# Substitutions in a minibinder against ribonuclease VapC

Target, ribonuclease VapC: MGLIVDTSIIIALERGKISTKAWSNYDQAYINPIVLTELLIGIDRVKDENKRGQCLTFIEYVKSLFTLLPFGIEEAYVYAKIIDNLYKERITIGVHDLLIAATAITYNYPILTLNTKDFKRIPELEVLTVPLKD

Starting binder: SMKEKIDEKKEEMKSMLYPIMGEAKKREKEIEEKVGKLKAQGNEDYIYYDALLQEAKRLFSEVTDAYVDNNYEELLKLYEEQKALYEEVFG

Here is the predicted structure of the unmutated complex.
């Protein structure tokens, strides 16, 4: 039994606001390439060489915690269906969130996120969250 | 300021722990791969190693809790316990 985590969860992990116990009931935790992309964009904005190195070290830790699910043809078909449904309901959600959701729906996995408001508006998606420390 | 220097040193220490925790997770995954291979081969030894795998998973979970609680002495103790467990599997 697996789940997808989004970038908000990984940021909370980096800041020490949650631990891996947040998904300990699941056999496997996954990310997709969009989540990795969002983390890498954040690193490109860091000017301090030492802090950039620390961020890269954290990315390697993230790679050790999560298995990467590719975004391929099946996800593209699911994404197109999500877009069509949201258009008919006149709902606007960010492209990155929709690409992450497409992966979760393709594998029939829940998504663990701190941004529950937007993800809960996507049909057929099971959304989980966790409280933060402090 | 002194507070800023202390905060910078804390962040450097935390980043040094990421490779340690990543190594512990990698060991857990390697034990899991061994269990999977033995099970696929019909080798009933997987039952023994699956019990070790569950202990390795528990230890890693405690490692990450120690990190969140800034309990670095406990983190390193748990890391060494997990390493010893790994060596029992692959030893």
């Amino acid at each position: 039994m697996g789940l997808i985590v989004d970038t908000s969860i990984i940021i909370a992990l980096e800041r020490g606001k949650i631990s891996t116990k947040a998904w300990s009931n699941y056999d496997q935790a996954y990310i997709n390439p969009i989540v990795l992309t969002e983390l890498l964009i954040g690193i490109d904005r860091v000017k301090d060489e030492n802090k950039r190195g620390q961020c890269l070290t954290f990315i390697e830790y993230v790679k050790s915690l999560f298995t990467l699910l590719p975004f391929g043809i099946e996800e593209a078909y699911v994404y197109a269906k999500i877009i069509d449904n949201l258009y008919k309901e006149r709902i606007t959600i960010g492209v990155h969130d929709l690409l992450i959701a497409a992966t979760a729906i393709t594998y029939n996995y829940p998504i663990l996120t701190l941004n529950t408001k937007d993800f809960k508006r996507i049909p057929e998606l099971e959304v989980l969250t966790v409280p933060l420390k402090d | 300021s002194m507070k800023e220097k202390i905060d910078e040193k804390k962040e450097e220490m935390k980043s040094m722990l990421y490779p340690i925790m990543g190594e512990a997770k990698k060991r857990e995954k390697e034990i899991e791969e061994k269990v999977g291979k033995l099970k696929a081969q019909g080798n009933e030894d997987y039952i023994y190693y699956d019990a070790l795998l569950q202990e390795a998973k528990r230890l890693f979970s405690e490692v990450t809790d120690a990190y969140v609680d800034n309990n670095y002495e406990e983190l390193l103790k748990l890391y060494e316990e997990q390493k010893a467990l790994y060596e029992e599997v692959f030893g």

All structures and changes in binding described here were computed, not determined by experiment.

## The helix faces near target Tyr61 and Thr20

Step 1, G22W+K25T, was disfavored by the calculation, and the starting design remained the baseline. Binder Gly22 had grazed target Tyr61 and Ser64, while binder Lys25 lay against target Leu65. The variant had no reliable pose. A bulky indole may have crowded helix 1, or threonine may have been too short to replace lysine.

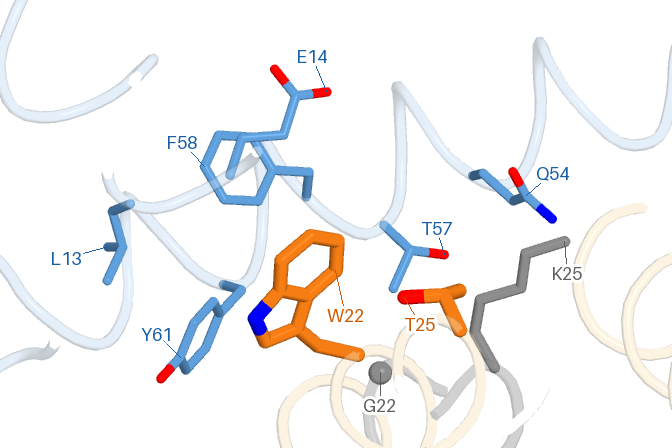
G22W+K25T, with the old binder overlaid on the new pose, old side chains gray, new ones orange, and target residues including Glu14, Phe58 and Tyr61 blue. Dashes in these pictures mark polar contacts in a single prediction; the discussion ignores those that don't recur across predictions.

In step 2, Y18F+T64S was predicted to strengthen binding and became the baseline. Binder Phe18 traded tyrosine's hydrogen bond to the target Glu14 backbone for packing against that residue, and stayed against target Thr57, Phe58 and Tyr61. On helix 2, binder Ser64 kept the hydrogen bond to target Thr20 and added one to its backbone. Binder Phe60 and Tyr67 also reached target Tyr61 and Gly16, respectively. Trimming a hydroxyl and a methyl may have allowed a closer fit, although neither substitution was tested alone.

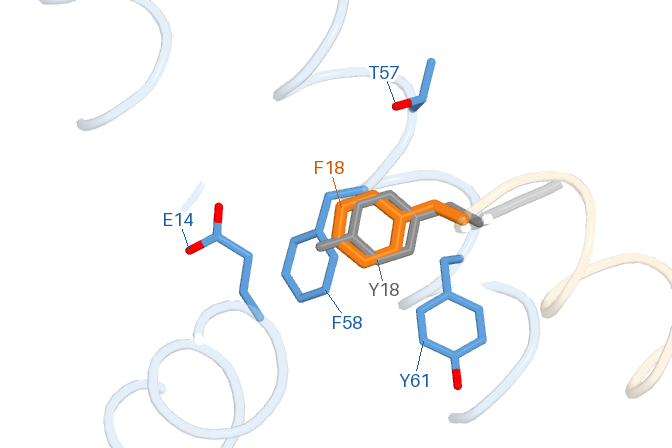
Y18F among target Glu14, Thr57, Phe58 and Tyr61.

F18Y+K25R, in step 3, ranked far below the new baseline. Binder Phe18 had sat against the target's aromatic patch, and binder Lys25 against target Ser64 and Leu65, but the variant could not be placed reliably. Tyr18 had been accommodated in the starting design, so the restored hydroxyl was probably not the whole explanation.

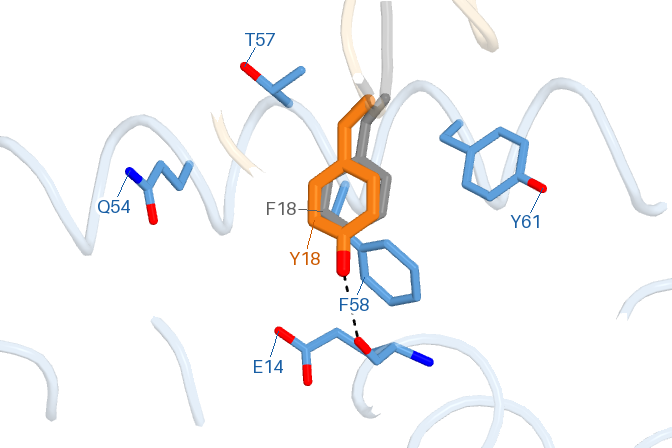
F18Y with target Glu14, Gln54, Thr57, Phe58 and Tyr61.

Step 4, M21H+F60M, came out far behind in the prediction. Binder Met21 and Phe60 had both touched target Tyr61, and Phe60 also met target Thr20 and Leu65. No dependable pose emerged. A polar imidazole and a flexible replacement for the phenyl ring may have loosened this hydrophobic cluster.

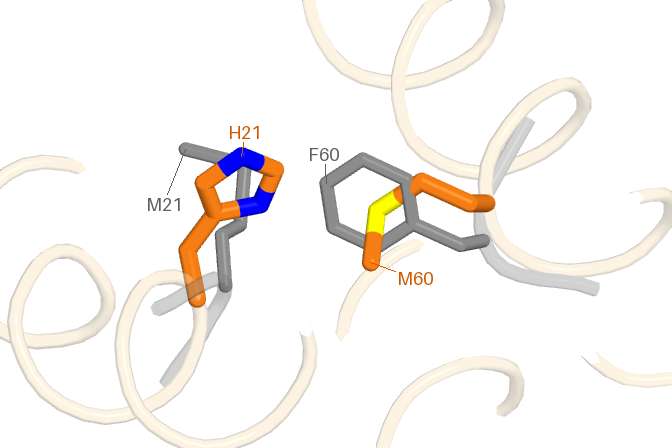
M21H+F60M, with the old binder overlaid on the new pose.

## The early turns of helix 1 and the central contacts

In step 5, E8D+E11L gave much weaker predicted binding. Binder Glu8 had lacked a steady partner, and binder Glu11 had sat near the like charge of target Glu14. Removing that repulsion might have been expected to help, yet the pose became uncertain. The contacts did not explain this result.

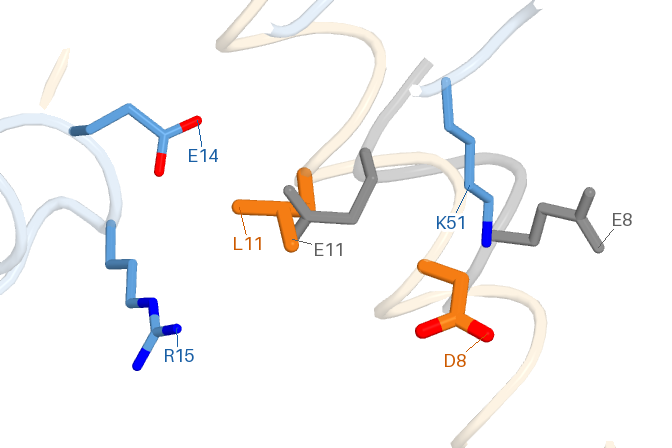
E8D+E11L with target Glu14, Arg15 and Lys51.

The calculation strongly disfavored F18V+D65S in step 6. Binder Asp65 had formed a hydrogen bond with target Ser19 and a salt bridge with target Lys21. Serine lacked that charge, and valine offered much less packing surface than binder Phe18. Either loss could have left the complex poorly defined.

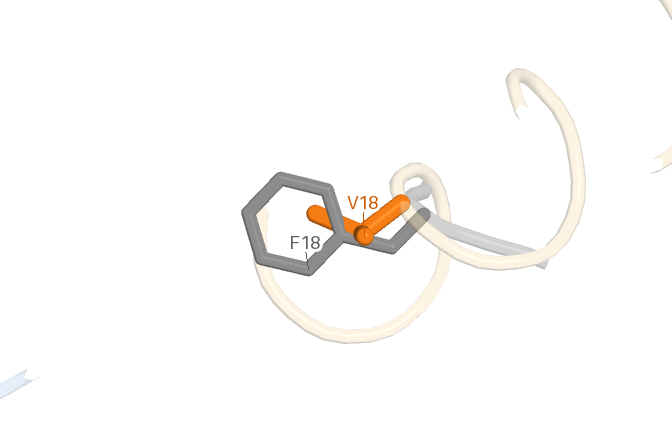
F18V, with the old binder overlaid on the new pose.

Step 7, E12S+S64N, ranked much lower and gave no trustworthy pose. Binder Glu12 had only brushed target Gln54, whereas binder Ser64 had been hydrogen-bonded to target Thr20. The larger amide perhaps fitted poorly where serine and threonine had both been accommodated.

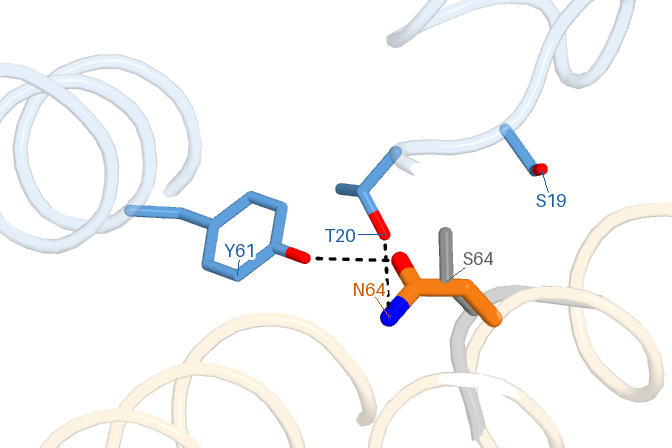
S64N with target Ser19, Thr20 and Tyr61.

For E12G+F60L in step 8, predicted binding was far weaker, and the binder's placement was unresolved. Leucine may not have spanned target Thr20, Tyr61 and Leu65 as binder Phe60 had. Glycine in place of the peripheral binder Glu12 could also have destabilized helix 1.

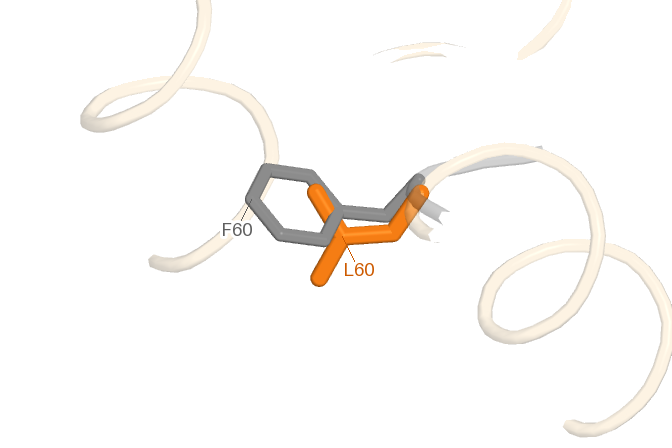
F60L, with the old binder overlaid on the new pose.

Step 9, E8G+E11V, ranked about level with the baseline and was not carried forward. Binder position 8 still had no steady partner. Binder Val11 removed the like charge near target Glu14 but only skimmed target Gln54, suggesting that charge relief offered little in this pairing.

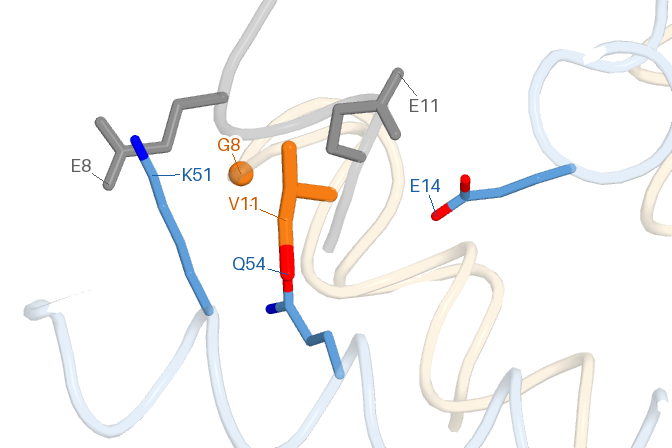
E8G+E11V with target Glu14, Lys51 and Gln54.

In step 10, E11G+F18L was predicted to weaken binding greatly, with no settled pose. Binder Gly11 removed the same repulsion, at a possible cost to helix stability. Binder Leu18 stayed hydrophobic but lacked the flat ring that had met target Phe58 and Tyr61.

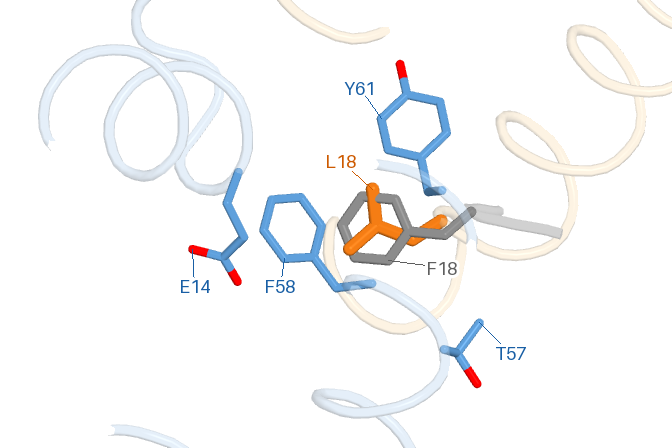
F18L with target Glu14, Thr57, Phe58 and Tyr61.

F18N+G22I fell far behind in the prediction at step 11. A small polar amide replaced the binder's ring at the aromatic patch, and a branched side chain appeared where binder Gly22 had approached target Tyr61 and Ser64. Lost packing and crowding were both plausible, but the model was too uncertain to distinguish them.

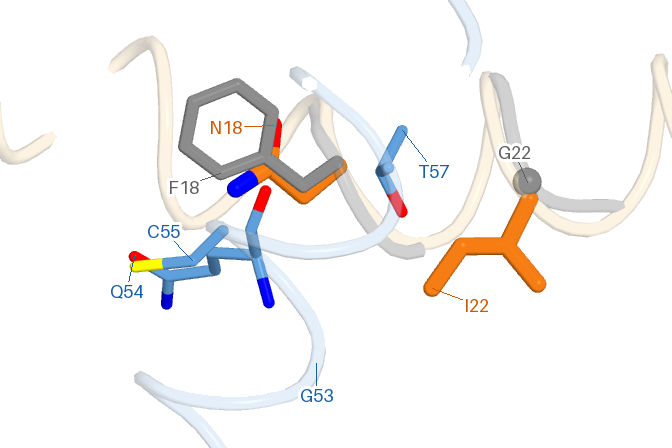
F18N+G22I in an overlay on the new pose, with target Gly53, Gln54, Cys55 and Thr57.

## The polar contacts and the aromatic patch

Step 12, P19K+S61D, was strongly favored by the calculation and became the baseline. Binder Ser61 had made only glancing contact with target Thr20 and Lys21. Asp61 hydrogen-bonded to the threonine and rested against the lysine, whose positive charge probably suited a carboxylate. Binder Ser64 also gained packing with target Ser19. Binder Pro19 had no steady contact in the preceding baseline, and Lys19 merely brushed target Thr57, but removing proline may have regularized helix 1. The two contributions were not separated.

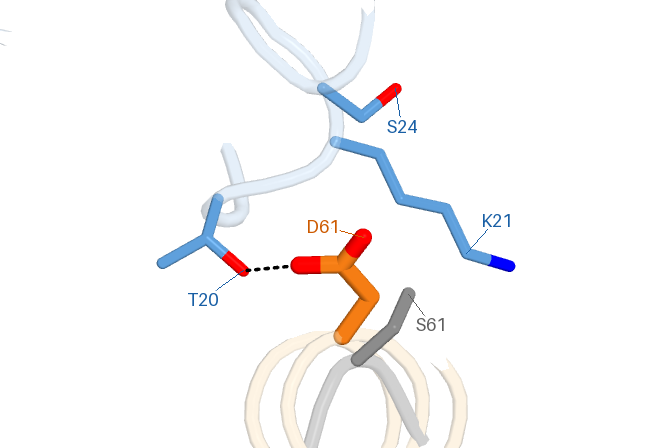
S61D with target Thr20, Lys21 and Ser24.

In step 13, E12L+F18R ranked far below this baseline and yielded no credible pose. Binder Glu12 had scarcely reached target Gln54, while binder Phe18 had nestled against target Glu14, Phe58 and Tyr61. Despite the nearby glutamate, burying arginine's charge there may have been costly.

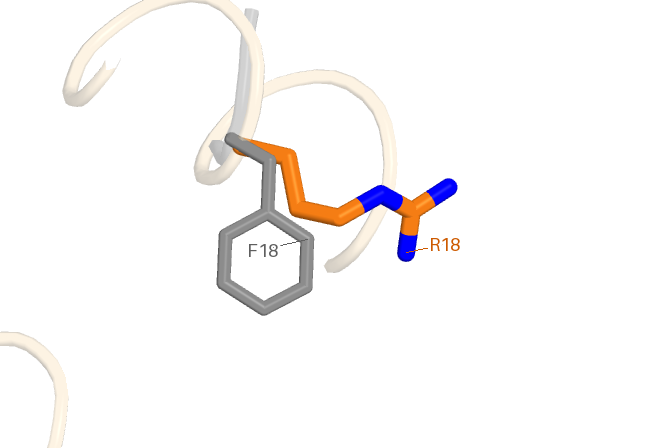
F18R, with the old binder overlaid on the new pose.

Step 14, K25Y+K29Q, made predicted binding much weaker. Binder Lys25 had lain along target Ser64 and Leu65, and binder Lys29 had donated a hydrogen bond to that serine's backbone. Long, flexible lysines may have suited this edge, although the replacements' contacts could not be established.

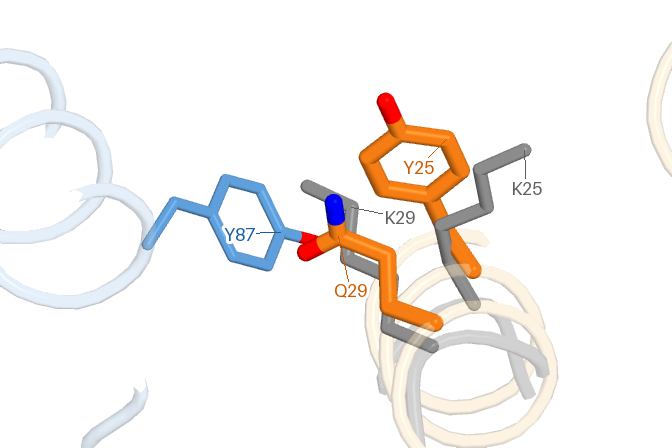
K25Y+K29Q in an overlay on the new pose, with target Tyr87.

K14W+D65A, in step 15, was heavily disfavored by the calculation. It removed the salt bridges from binder Lys14 to target Glu14 and from binder Asp65 to target Lys21, along with the hydrogen bond to target Ser19. Losing charge pairing on both helices could account for the ill-defined complex.

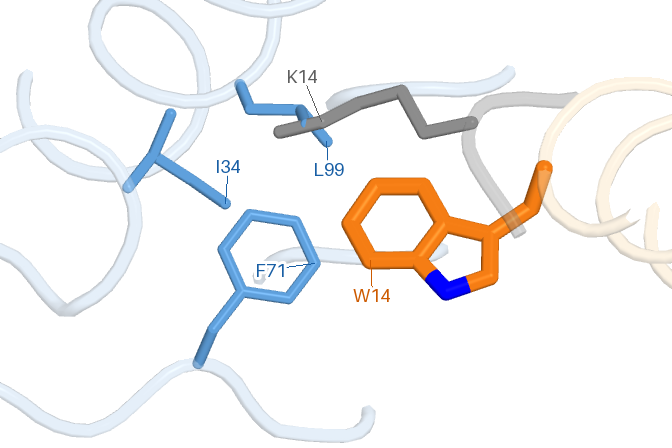
K14W in an overlay on the new pose, with target Ile34, Phe71 and Leu99.

Step 16, K19L+D65I, also ranked far lower, without a reliable pose. Binder Lys19 had made little contact with target Thr57. Suspicion therefore fell more on binder Ile65, which could not supply aspartate's polar bonds to target Ser19 and Lys21, though its effect was not isolated.

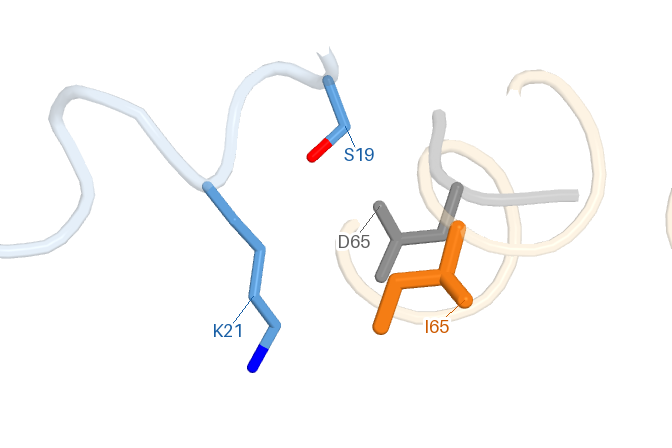
D65I with target Ser19 and Lys21.

In step 17, K25F+D61L came out far behind in the prediction. Leucine could not reproduce the hydrogen bond from binder Asp61 to target Thr20, and a rigid ring replaced the binder lysine beside target Ser64 and Leu65. The pose was uncertain, and either change could have been responsible.

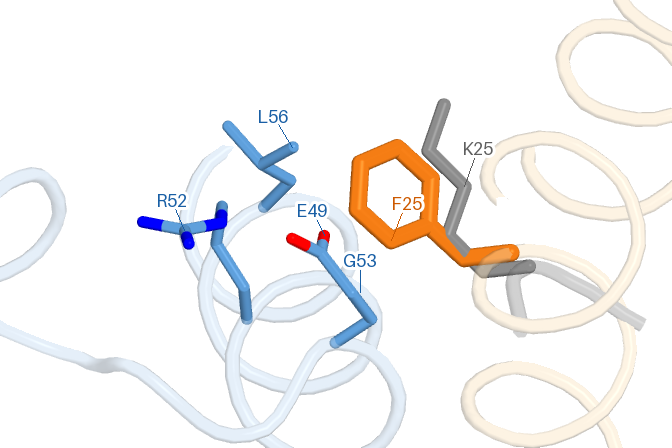
K25F in an overlay on the new pose, with target Glu49, Arg52, Gly53 and Leu56.

## The flanks near target Gln54 and Lys21

Step 18, E11I+S15T, gave stronger predicted binding and became the baseline. Binder Ile11 shed the like charge near target Glu14, packed against target Asn50, Lys51 and Gln54, and hydrogen-bonded through its backbone to Gln54. Binder Thr15 kept serine's contact with target Gln54 and added Thr57. Binder Lys14 and Phe18 also reached that glutamine, and Phe18 regained target Thr57, although binder Asp69 lost its salt bridge to target Lys133. The added packing plausibly outweighed that loss. Because leucine and valine at position 11 had brought no gain in other pairings, hydrophobicity there was not a sufficient explanation.

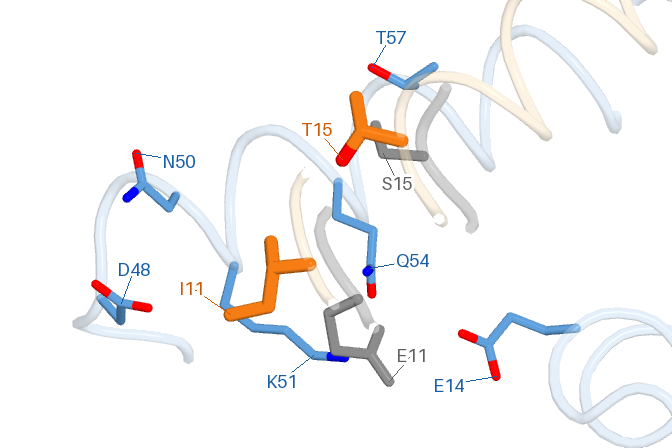
E11I+S15T with target Glu14, Asn50, Lys51, Gln54 and Thr57.

In step 19, G22Y+D65H ranked lower and was not retained. Binder Tyr22 packed against target Glu60, Tyr61 and Ser64, well beyond glycine's slight contact, and binder Lys19 settled against target Thr57. However, binder Phe18 lost target Thr57 and Tyr61, and binder Ser64 lost target Ser19. Binder His65 still touched target Lys21 but made neither the salt bridge nor the hydrogen bond to Ser19. The new packing apparently did not compensate.

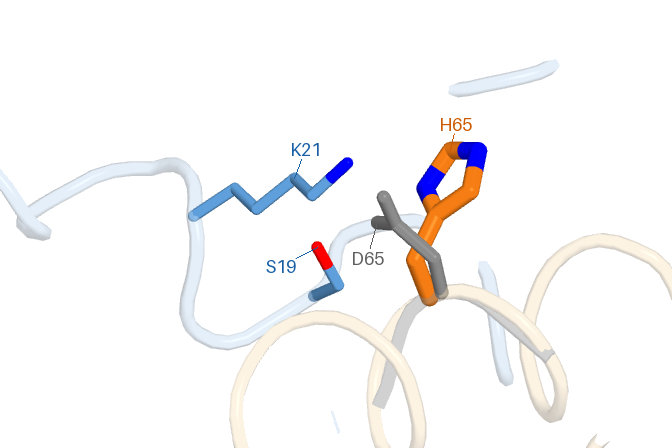
D65H with target Ser19 and Lys21.

## The interface as a whole

The best design came from step 18 and carried E11I+S15T+Y18F+P19K+S61D+T64S. It ranked far higher than the start, and its interface was predicted with confidence.

Final binder: SMKEKIDEKKIEMKTMLFKIMGEAKKREKEIEEKVGKLKAQGNEDYIYYDALLQEAKRLFDEVSDAYVDNNYEELLKLYEEQKALYEEVFG

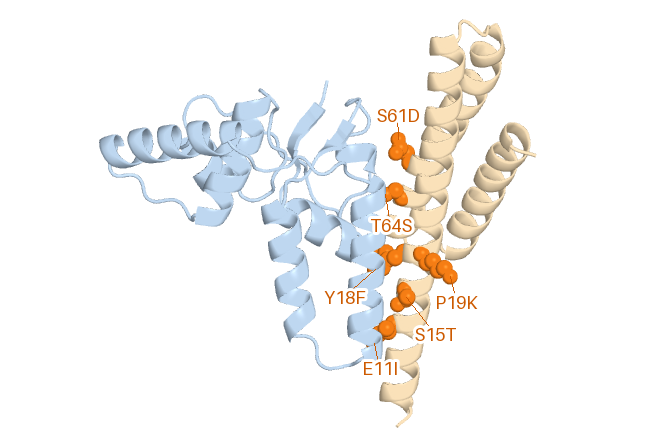
The final complex, with the target pale blue, the binder pale orange and side chains that differ from the start as orange spheres.

The predictions favored a hydrophobic center, with binder Phe18, Met21 and Phe60 gathered around target Tyr61 and extending to target Phe58 and Leu65. On helix 1, they favored branched Ile11 and Thr15 together near target Gln54, a positive Lys14 opposite target Glu14, and a flexible Lys25 along target Ser64 and Leu65. On helix 2, they favored short polar side chains facing target Ser19, Thr20 and Lys21, namely carboxylates at binder positions 61 and 65 and a small hydroxyl at 64. Binder Tyr67 and Val68 extended the contact over the target loop around Gly16.

The calculation disfavored every pair that replaced binder Phe18, Lys25, Phe60 or Asp65, or put a bulky residue at binder position 22. Since substitutions always came in pairs, these were tendencies rather than isolated effects. Overall, the predictions favored keeping the aromatic center and its neighboring charge pairs intact while adding compact packing at the flank.